Substitutions in an antibody Fv against a DUF1653 protein

The target is a DUF1653 domain-containing protein from Dielma fastidiosa, possibly just one domain of it. Its site spans several strands, neighbouring loops and a short helix.

Target sequence: MKMMKIKQGDYVNGSKVEDIKEIDSEPHYLVAYFDWGAKKPQSRWLPEHLVTSYVSAEDFEKVKMVVKE

Starting heavy-chain (VH) and light-chain (VL) sequences: VH: QVQLVQSGAEVRKPGASVKVSCKASGDTFSDDVISWVRQAPGQGLEWMGSIIIFLGTTAYAQKFQGRVTITADESTSTAYMELSSLRSEDTAIYYCARSPPTIPRYDSWGKGTLVTVSS VL: DIQMTQSPSTLSASIGDRVTITCRASEGIRKHLAWYQQKPGKAPKLLIYKASTLQSGAPSRFSGSGSGTDFTLTISSLQPDDFATYYCQQLYRPPFTFGGGTKLEIK

Computed backbone of the complex, before any changes:
């Protein structure tokens, strides 16, 4: 877990990582989500300590192909 | 300053469920992480779980996994914690607390909700 | 899970004393540690976050130090208002565990 390197295009907490930066030596991931209150897509920075699930871009494509069938 | 207002005390029998609410004041509810922390009589603080409001995603302590559900309603700025299959050892004060996501700190706490589980 | 070991569990001290409370994490948590004060019948109150940053409104006699696994909370000159129970919490990764608490009593 701690050795995992999350990269742009991966998914965290079910959302695609659009960008990565560090704040106070902690990685932050720009995640895209749908804001149901504003009824539009939004992006926000998610700090690594709040990552509760992870799927690599490669693994996500495998799951997506299976569901499409 | 965010203020958190919790629902009132609850009494339940073993095997029942309880749902406690936590209403946040202020305009930035979607920016918050809302967490639930309990304290049994004479005991320390025990983290139960958190919800990341804007994503709706949660993390739970393993001991509560399967019994606790944390949810939020952004339209009312209210978070909820539901604990099922109650036992007498679940008798405690249940607090909600708020943290910003970056540089985390529980900087606002509700006053607590006493839940008593007795036959 | 990261266990937080807090010591001592009870501390007796006099007004004016310098008091130190320690908190040790079972693995490195960088500076992701907060300290809380709790008085009987009240919710906890944040004193220090990021190991050493004093919360707005907290008395300047409180200070924190440490990084990695070993952390301290220091009260430079104990005041009557400081008799309470103190908790540390790691905020490095879920579950965001608390230490067992330190009850600070008047001698």
């Amino acid at each position: 877990m701690k050795m995992m390197k999350i990269k742009q295009g991966d998914y965290v907490n079910g959302s695609k990582v659009e960008d990565i930066k560090e704040i106070d030596s902690e990685p932050h991931y720009l995640v895209a989500y749908f804001d149901w209150g504003a009824k539009k897509p939004q992006s926000r920075w998610l700090p690594e300590h709040l990552v509760t699930s992870y799927v690599s871009a490669e693994d996500f494509e495998k799951v997506k192909m299976v569901v499409k069938e | 300053q965010v203020q958190l207002v919790q629902s009132g005390a609850e009494v339940r029998k073993p095997g029942a469920s309880v749902k406690v609410s936590c209403k946040a004041s202020g305009d930035t509810f979607s920016d918050d992480v809302i967490s639930w922390v309990r304290q049994a009589p004479g005991q320390g603080l025990e983290w139960m779980g958190s919800i990341i409001i804007f994503l709706g995603t949660t993390a739970y302590a393993q001991k509560f996994q399967g019994r606790v559900t944390i949810t939020a309603d952004e339209s009312t700025s209210t978070a909820y914690m539901e604990l099922s299959s109650l036992r007498s050892e679940d008798t405690a004060i249940y607090y909600c607390a708020r943290s910003p996501p970056t540089i985390p700190r529980y900087d606002s706490w509700g006053k607590g909700t006493l839940v008593t589980v007795s036959s | 899970d990261i266990q937080m070991t807090q010591s001592p569990s009870t501390l007796s001290a006099s007004i004016g004393d310098r008091v130190t409370i320690t908190c040790r994490a079972s693995e490195g948590i960088r500076k992701h540690l907060a300290w809380y004060q709790q008085k009987p019948g009240k919710a906890p109150k944040l004193l220090i976050y990021k190991a050493s940053t004093l919360q707005s409104g907290a008395p300047s006699r409180f200070s924190g130090s440490g990084s990695g696994t070993d952390f301290t909370l220091t009260i430079s000159s104990l005041q009557p208002d400081d008799f309470a129970t103190y908790y540390c919490q790691q905020l490095y990764r879920p579950p965001f565990t608390f230490g067992g608490g330190t009850k600070l009593e008047i001698k």

Numbering runs sequentially along each chain. All structures and changes in binding here are computed, not measured.

Initially, heavy-chain Ile52, Phe54 and Leu55 in CDR-H2 cover a patch formed by target Val31, Tyr33, Leu46 and Leu50, while heavy-chain Ser30 and Asp31 engage target Arg44. CDR-H3 and CDR-L3 meet at target His49, and CDR-L1 and CDR-L2 face target Asp24 to Glu26. Each variant builds on the current lead, beginning with this design.

As long as light-chain R30H/H32Y is included, the binder is predicted to fall far short of the current lead. In CDR-L1, Arg30 hydrogen-bonds to the target Ser25 backbone and His32 rests against target Glu26. The variant has no reliable modelled pose, so lost reach at 30 and added bulk at 32 are only possible explanations.

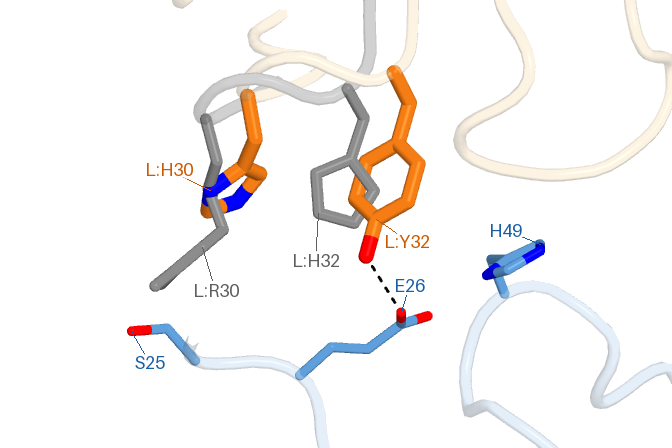
Light-chain R30H/H32Y near target Ser25, Glu26 and His49, with old side chains gray, new ones orange and target residues blue. In every panel, a dashed line is a polar contact in that particular model; the text counts only contacts that most of the models share.

The thing to know about heavy-chain I52E/I103K is that it greatly weakens the predicted interaction. Ile52 lies against target Leu46 and Leu50, whereas Ile103 in CDR-H3 has no consistent contact. No dependable pose emerges. Placing a carboxylate against two leucines is probably costly, although Lys103 may contribute.

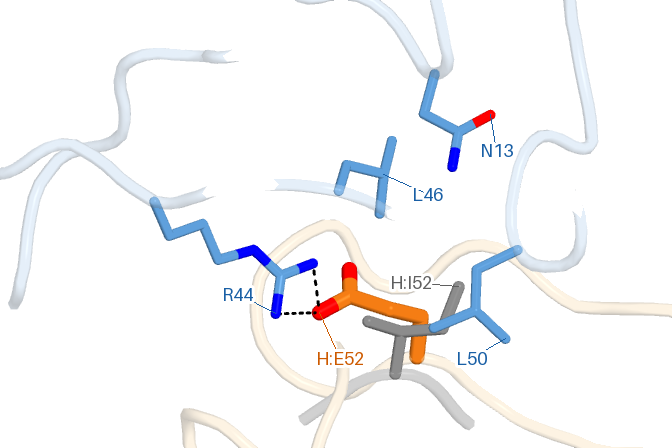
Heavy-chain I52E with target Asn13, Arg44, Leu46 and Leu50.

In the heavy-chain L55I variant, predicted recognition is about equal to that of the current lead. Leu55 nestles against target Asn13, Val31, Tyr33 and Leu46; the β-branched isoleucine only grazes this area. Heavy-chain Phe54 picks up Leu46, perhaps compensating, while heavy-chain Thr102 loses target Ile23 and His28. Leucine stays.

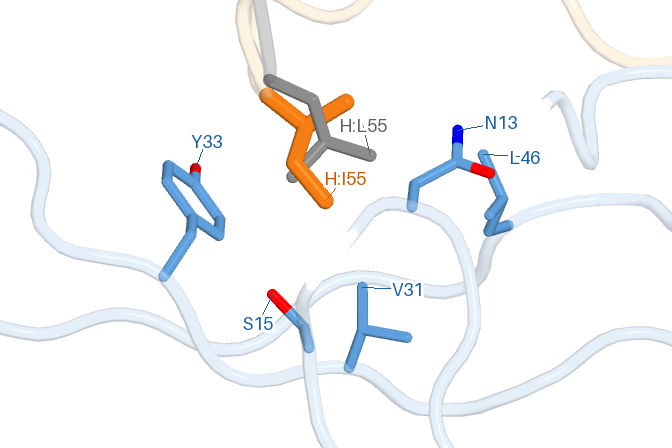
Heavy-chain L55I with target Asn13, Ser15, Val31, Tyr33 and Leu46.

With light-chain H32M, predicted binding goes up. Methionine keeps the histidine's contact with target Glu26 and also reaches target His49. A flexible, nonpolar side chain seems to fit between them better than a rigid ring. This variant becomes the current lead.

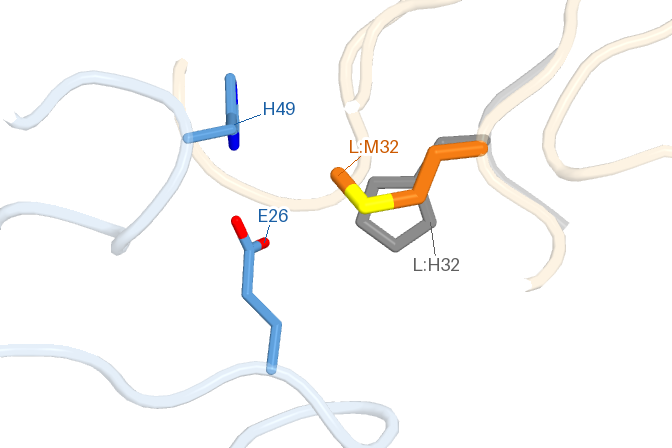
Light-chain H32M with target Glu26 and His49.

Heavy-chain F54I is predicted to be highly detrimental to binding. The Phe54 ring lies against target Val31, Tyr33 and Arg44, and with isoleucine the complex cannot be modelled with confidence. Since this substitution stands alone, hydrophobicity by itself appears insufficient here. A broad aromatic face probably suits the flat tyrosine and arginine groups.

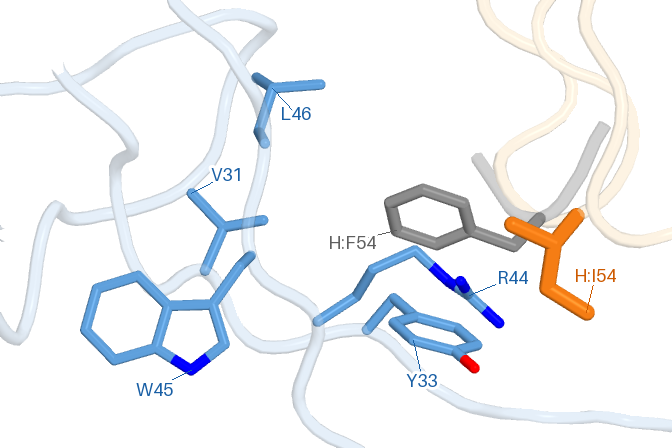
Heavy-chain F54I with target Val31, Tyr33, Arg44, Trp45 and Leu46.

Next comes heavy-chain I52V with light-chain L91H, and predicted affinity worsens sharply. Valine still touches target Leu50, and His91 in CDR-L3, like the leucine, merely brushes target His49. The losses are in CDR-H3, where heavy-chain Pro101 gives up its backbone hydrogen bond to His49 and Thr102 leaves target Ile23 and His28. The effect may be indirect, and neither substitution is isolated.

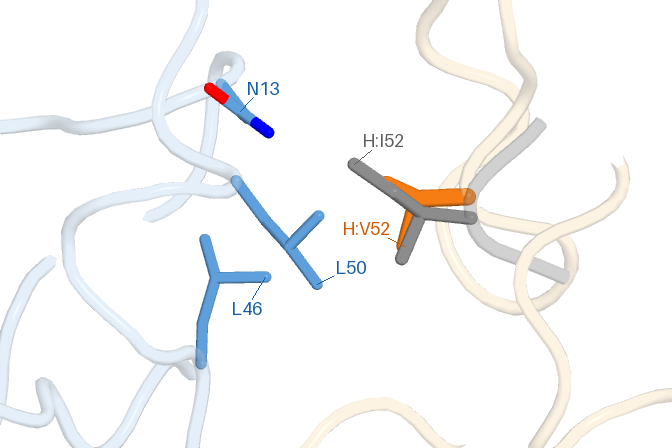
Heavy-chain I52V with target Asn13, Leu46 and Leu50.

When heavy-chain L55F and light-chain R93T are included, the binder is expected to underperform the current lead by a wide margin. Phe55 keeps leucine's partners, and Thr93 drops only faint contacts with target Met1 and His49. However, heavy-chain Ser30 loses its hydrogen bonds to target Arg44, and Phe54 loses target Val31. The larger ring may displace its neighbours, though Thr93 could share responsibility.

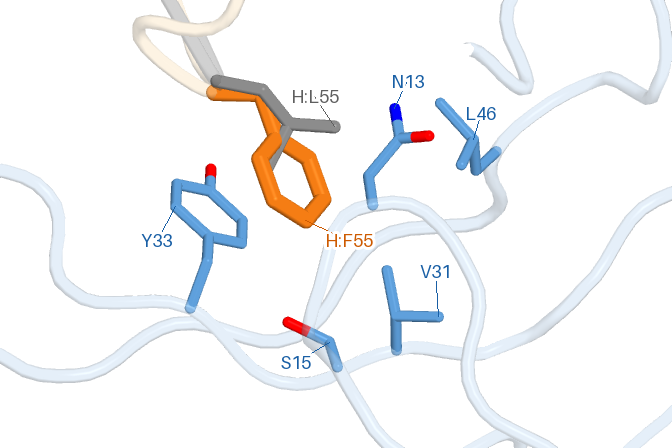
Heavy-chain L55F with target Asn13, Ser15, Val31, Tyr33 and Leu46.

Heavy-chain P101M with light-chain Y92R strengthens the predicted interaction. Met101 retains proline's contact with target Pro47 and backbone hydrogen bond to target His49, and extends onto target Leu50. In CDR-L3, Tyr92 only skims His49, whereas Arg92 forms a salt bridge with target Glu48. Either gain could outweigh the contacts lost between heavy-chain Leu55 and target Val31 and between light-chain Arg30 and target Ser25. Both substitutions enter the current lead.

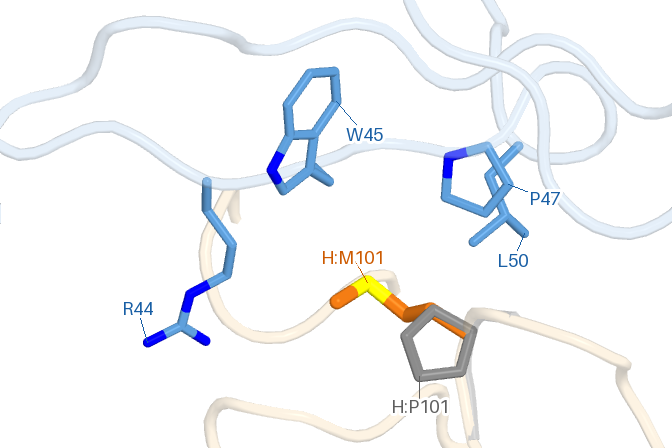
Heavy-chain P101M with target Arg44, Trp45, Pro47 and Leu50.

In the variant carrying heavy-chain L55K and light-chain F96R, predicted recognition is much poorer than in the current lead. Lys55 trades packing on target Asn13, Tyr33 and Leu46 for a hydrogen bond to the Asn13 backbone. Arg96 in CDR-L3 likewise trades packing on target His49 and Leu50 for a bond to the His49 backbone. These bonds probably cannot repay the lost nonpolar contact and the cost of stripping water from two charges.

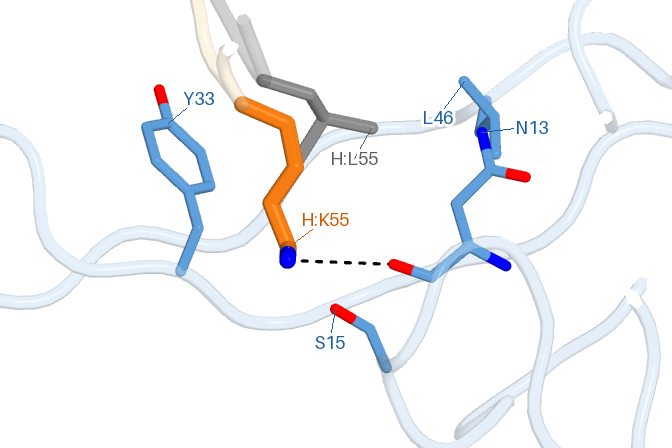
Heavy-chain L55K with target Asn13, Ser15, Tyr33 and Leu46.

What happens to predicted binding with heavy-chain S30N/F54Y is that it goes down. Asn30 in CDR-H1 keeps the backbone hydrogen bond to target Arg44 but loses serine's second bond. Tyr54 holds target Val31, Tyr33 and Arg44 but releases Leu46, perhaps because its hydroxyl shifts the ring. Either loss could matter.

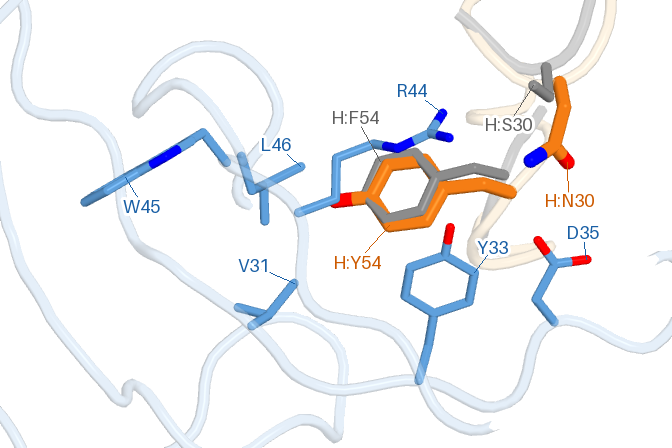
Heavy-chain S30N/F54Y with target Val31, Tyr33, Asp35, Arg44, Trp45 and Leu46.

Heavy-chain T58D with light-chain P94D is likely detrimental to binding, relative to the current lead. Both sit at the rim. Asp58 loses threonine's faint contact with target Thr52, while Asp94 grazes target His49, as proline does, plus Val51 and Thr52. Heavy-chain Thr57 also loses its hydrogen bond to target Asn13. Neither new charge finds a partner, and removing proline may loosen CDR-L3.

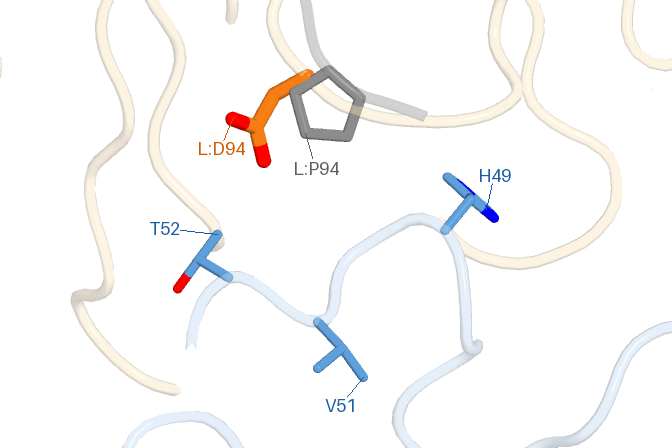
Light-chain P94D with target His49, Val51 and Thr52.

For heavy-chain F54Y with light-chain R30I, predicted affinity is far lower. Tyr54 loses target Val31 and Leu46. Arg30, which in the current lead forms a salt bridge with target Glu48, gives way to an isoleucine resting on target Ser25. Heavy-chain Leu55 also loses Leu46, and light-chain Phe96 loses target Leu50. Both charge pairing and hydrophobic packing seem to suffer.

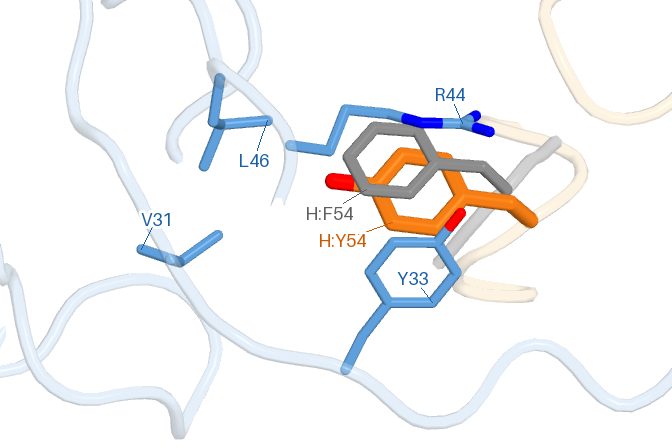
Heavy-chain F54Y with target Val31, Tyr33, Arg44 and Leu46.

With heavy-chain L55I, now on the updated background, the binder is expected to track the current lead closely. Leucine's packing on target Asn13, Tyr33 and Leu46 gives way to glancing contacts with Asn13, Ser15 and Val31, while heavy-chain Thr57 settles against Asn13. The position apparently tolerates a similarly sized aliphatic residue. Leucine is retained.

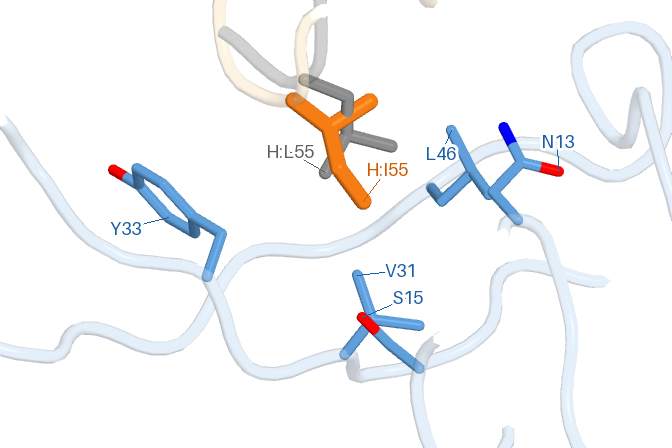
Heavy-chain L55I with target Asn13, Ser15, Val31, Tyr33 and Leu46.

The thing to know about heavy-chain S30H/I52V is that it strengthens the predicted interaction. His30 gives up serine's hydrogen bonds to target Arg44 and instead both hydrogen-bonds to and packs against target Tyr33, a double role suited to a polar ring. Val52 keeps isoleucine's contact with target Leu50. Heavy-chain Met101 loses its bond to target His49, and light-chain Phe96 loses Leu50. Histidine is the more evident source of gain, but it is not tested alone, and both substitutions join the current lead.

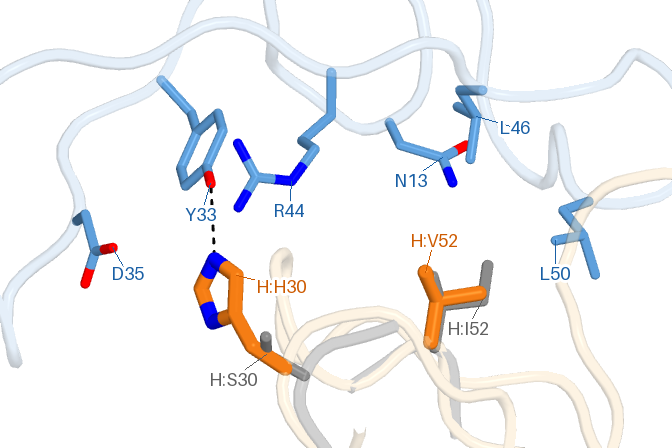
Heavy-chain S30H/I52V with target Asn13, Tyr33, Asp35, Arg44, Leu46 and Leu50.

In the light-chain R93G variant, predicted recognition roughly matches the current lead. Arginine and glycine both make only marginal contact with target His49, suggesting that this side chain contributes little. Arg93 is kept.

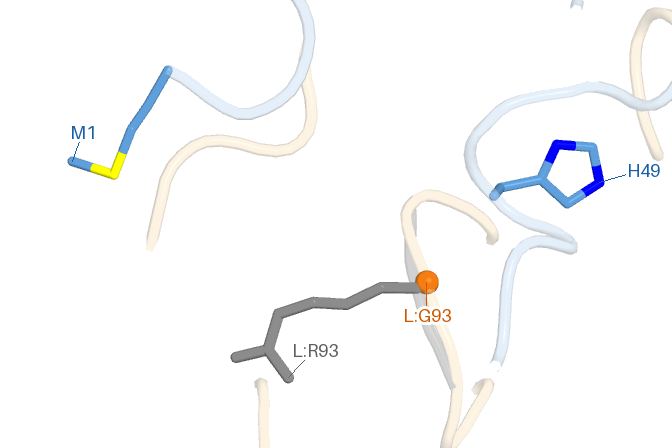
Light-chain R93G with target Met1 and His49.

With heavy-chain F54Y/L55R, predicted binding goes down. Tyr54 again loses target Val31 and Leu46. Arg55 replaces leucine's packing with hydrogen bonds to target Ser15 and the Asn13 backbone, and heavy-chain Thr57 loses Asn13. Although heavy-chain Met101 gains contacts with target Arg44, Leu46 and His49, this patch appears to prefer nonpolar cover.

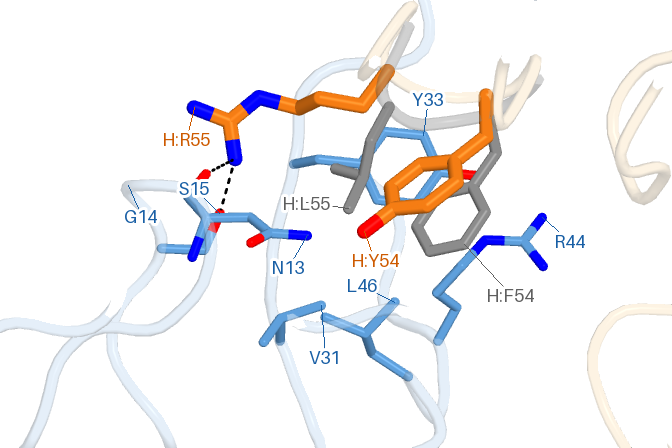
Heavy-chain F54Y/L55R with target Asn13, Gly14, Ser15, Val31, Tyr33, Arg44 and Leu46.

The best design overall carries heavy-chain S30H/I52V/P101M and light-chain H32M/Y92R. It is predicted to bind far better than the start, with a confidently modelled interface.

Final sequences: VH: QVQLVQSGAEVRKPGASVKVSCKASGDTFHDDVISWVRQAPGQGLEWMGSIVIFLGTTAYAQKFQGRVTITADESTSTAYMELSSLRSEDTAIYYCARSPMTIPRYDSWGKGTLVTVSS VL: DIQMTQSPSTLSASIGDRVTITCRASEGIRKMLAWYQQKPGKAPKLLIYKASTLQSGAPSRFSGSGSGTDFTLTISSLQPDDFATYYCQQLRRPPFTFGGGTKLEIK

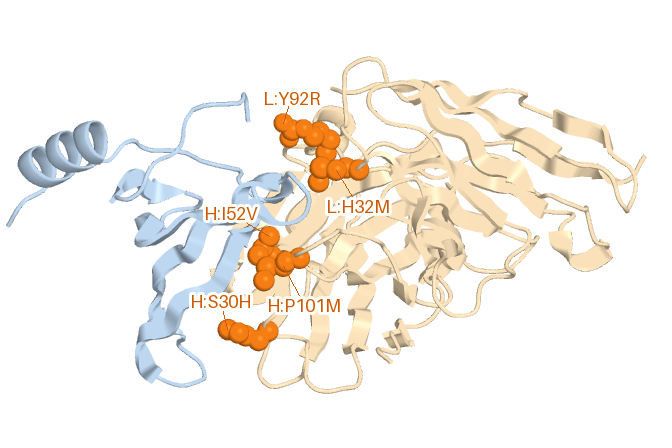
The final complex, with the target pale blue, the binder pale orange and side chains that differ from the start shown as orange spheres.

The predictions favor a nonpolar core over target Val31, Tyr33, Leu46, Pro47 and Leu50: phenylalanine at heavy-chain 54, leucine or isoleucine at 55, a small aliphatic residue at 52 and methionine at 101. Light-chain Met32 and Phe96 and heavy-chain Pro104 cover target His49.

Around that core, they favor matched polar partners: light-chain Arg30 and Arg92 for target Glu48, heavy-chain Asp31 for target Arg44, and heavy-chain His30, Thr57 and Thr102 for target Tyr33, Asn13 and His28, respectively. Light-chain 93 appears more permissive.

They argue against losing the ring at heavy-chain 54. With less certainty, because these substitutions come in pairs, they also disfavor tyrosine there, phenylalanine at heavy-chain 55, replacing light-chain Arg30, unpaired acids at the rim, and charges at heavy-chain 52 or 55 or light-chain 96.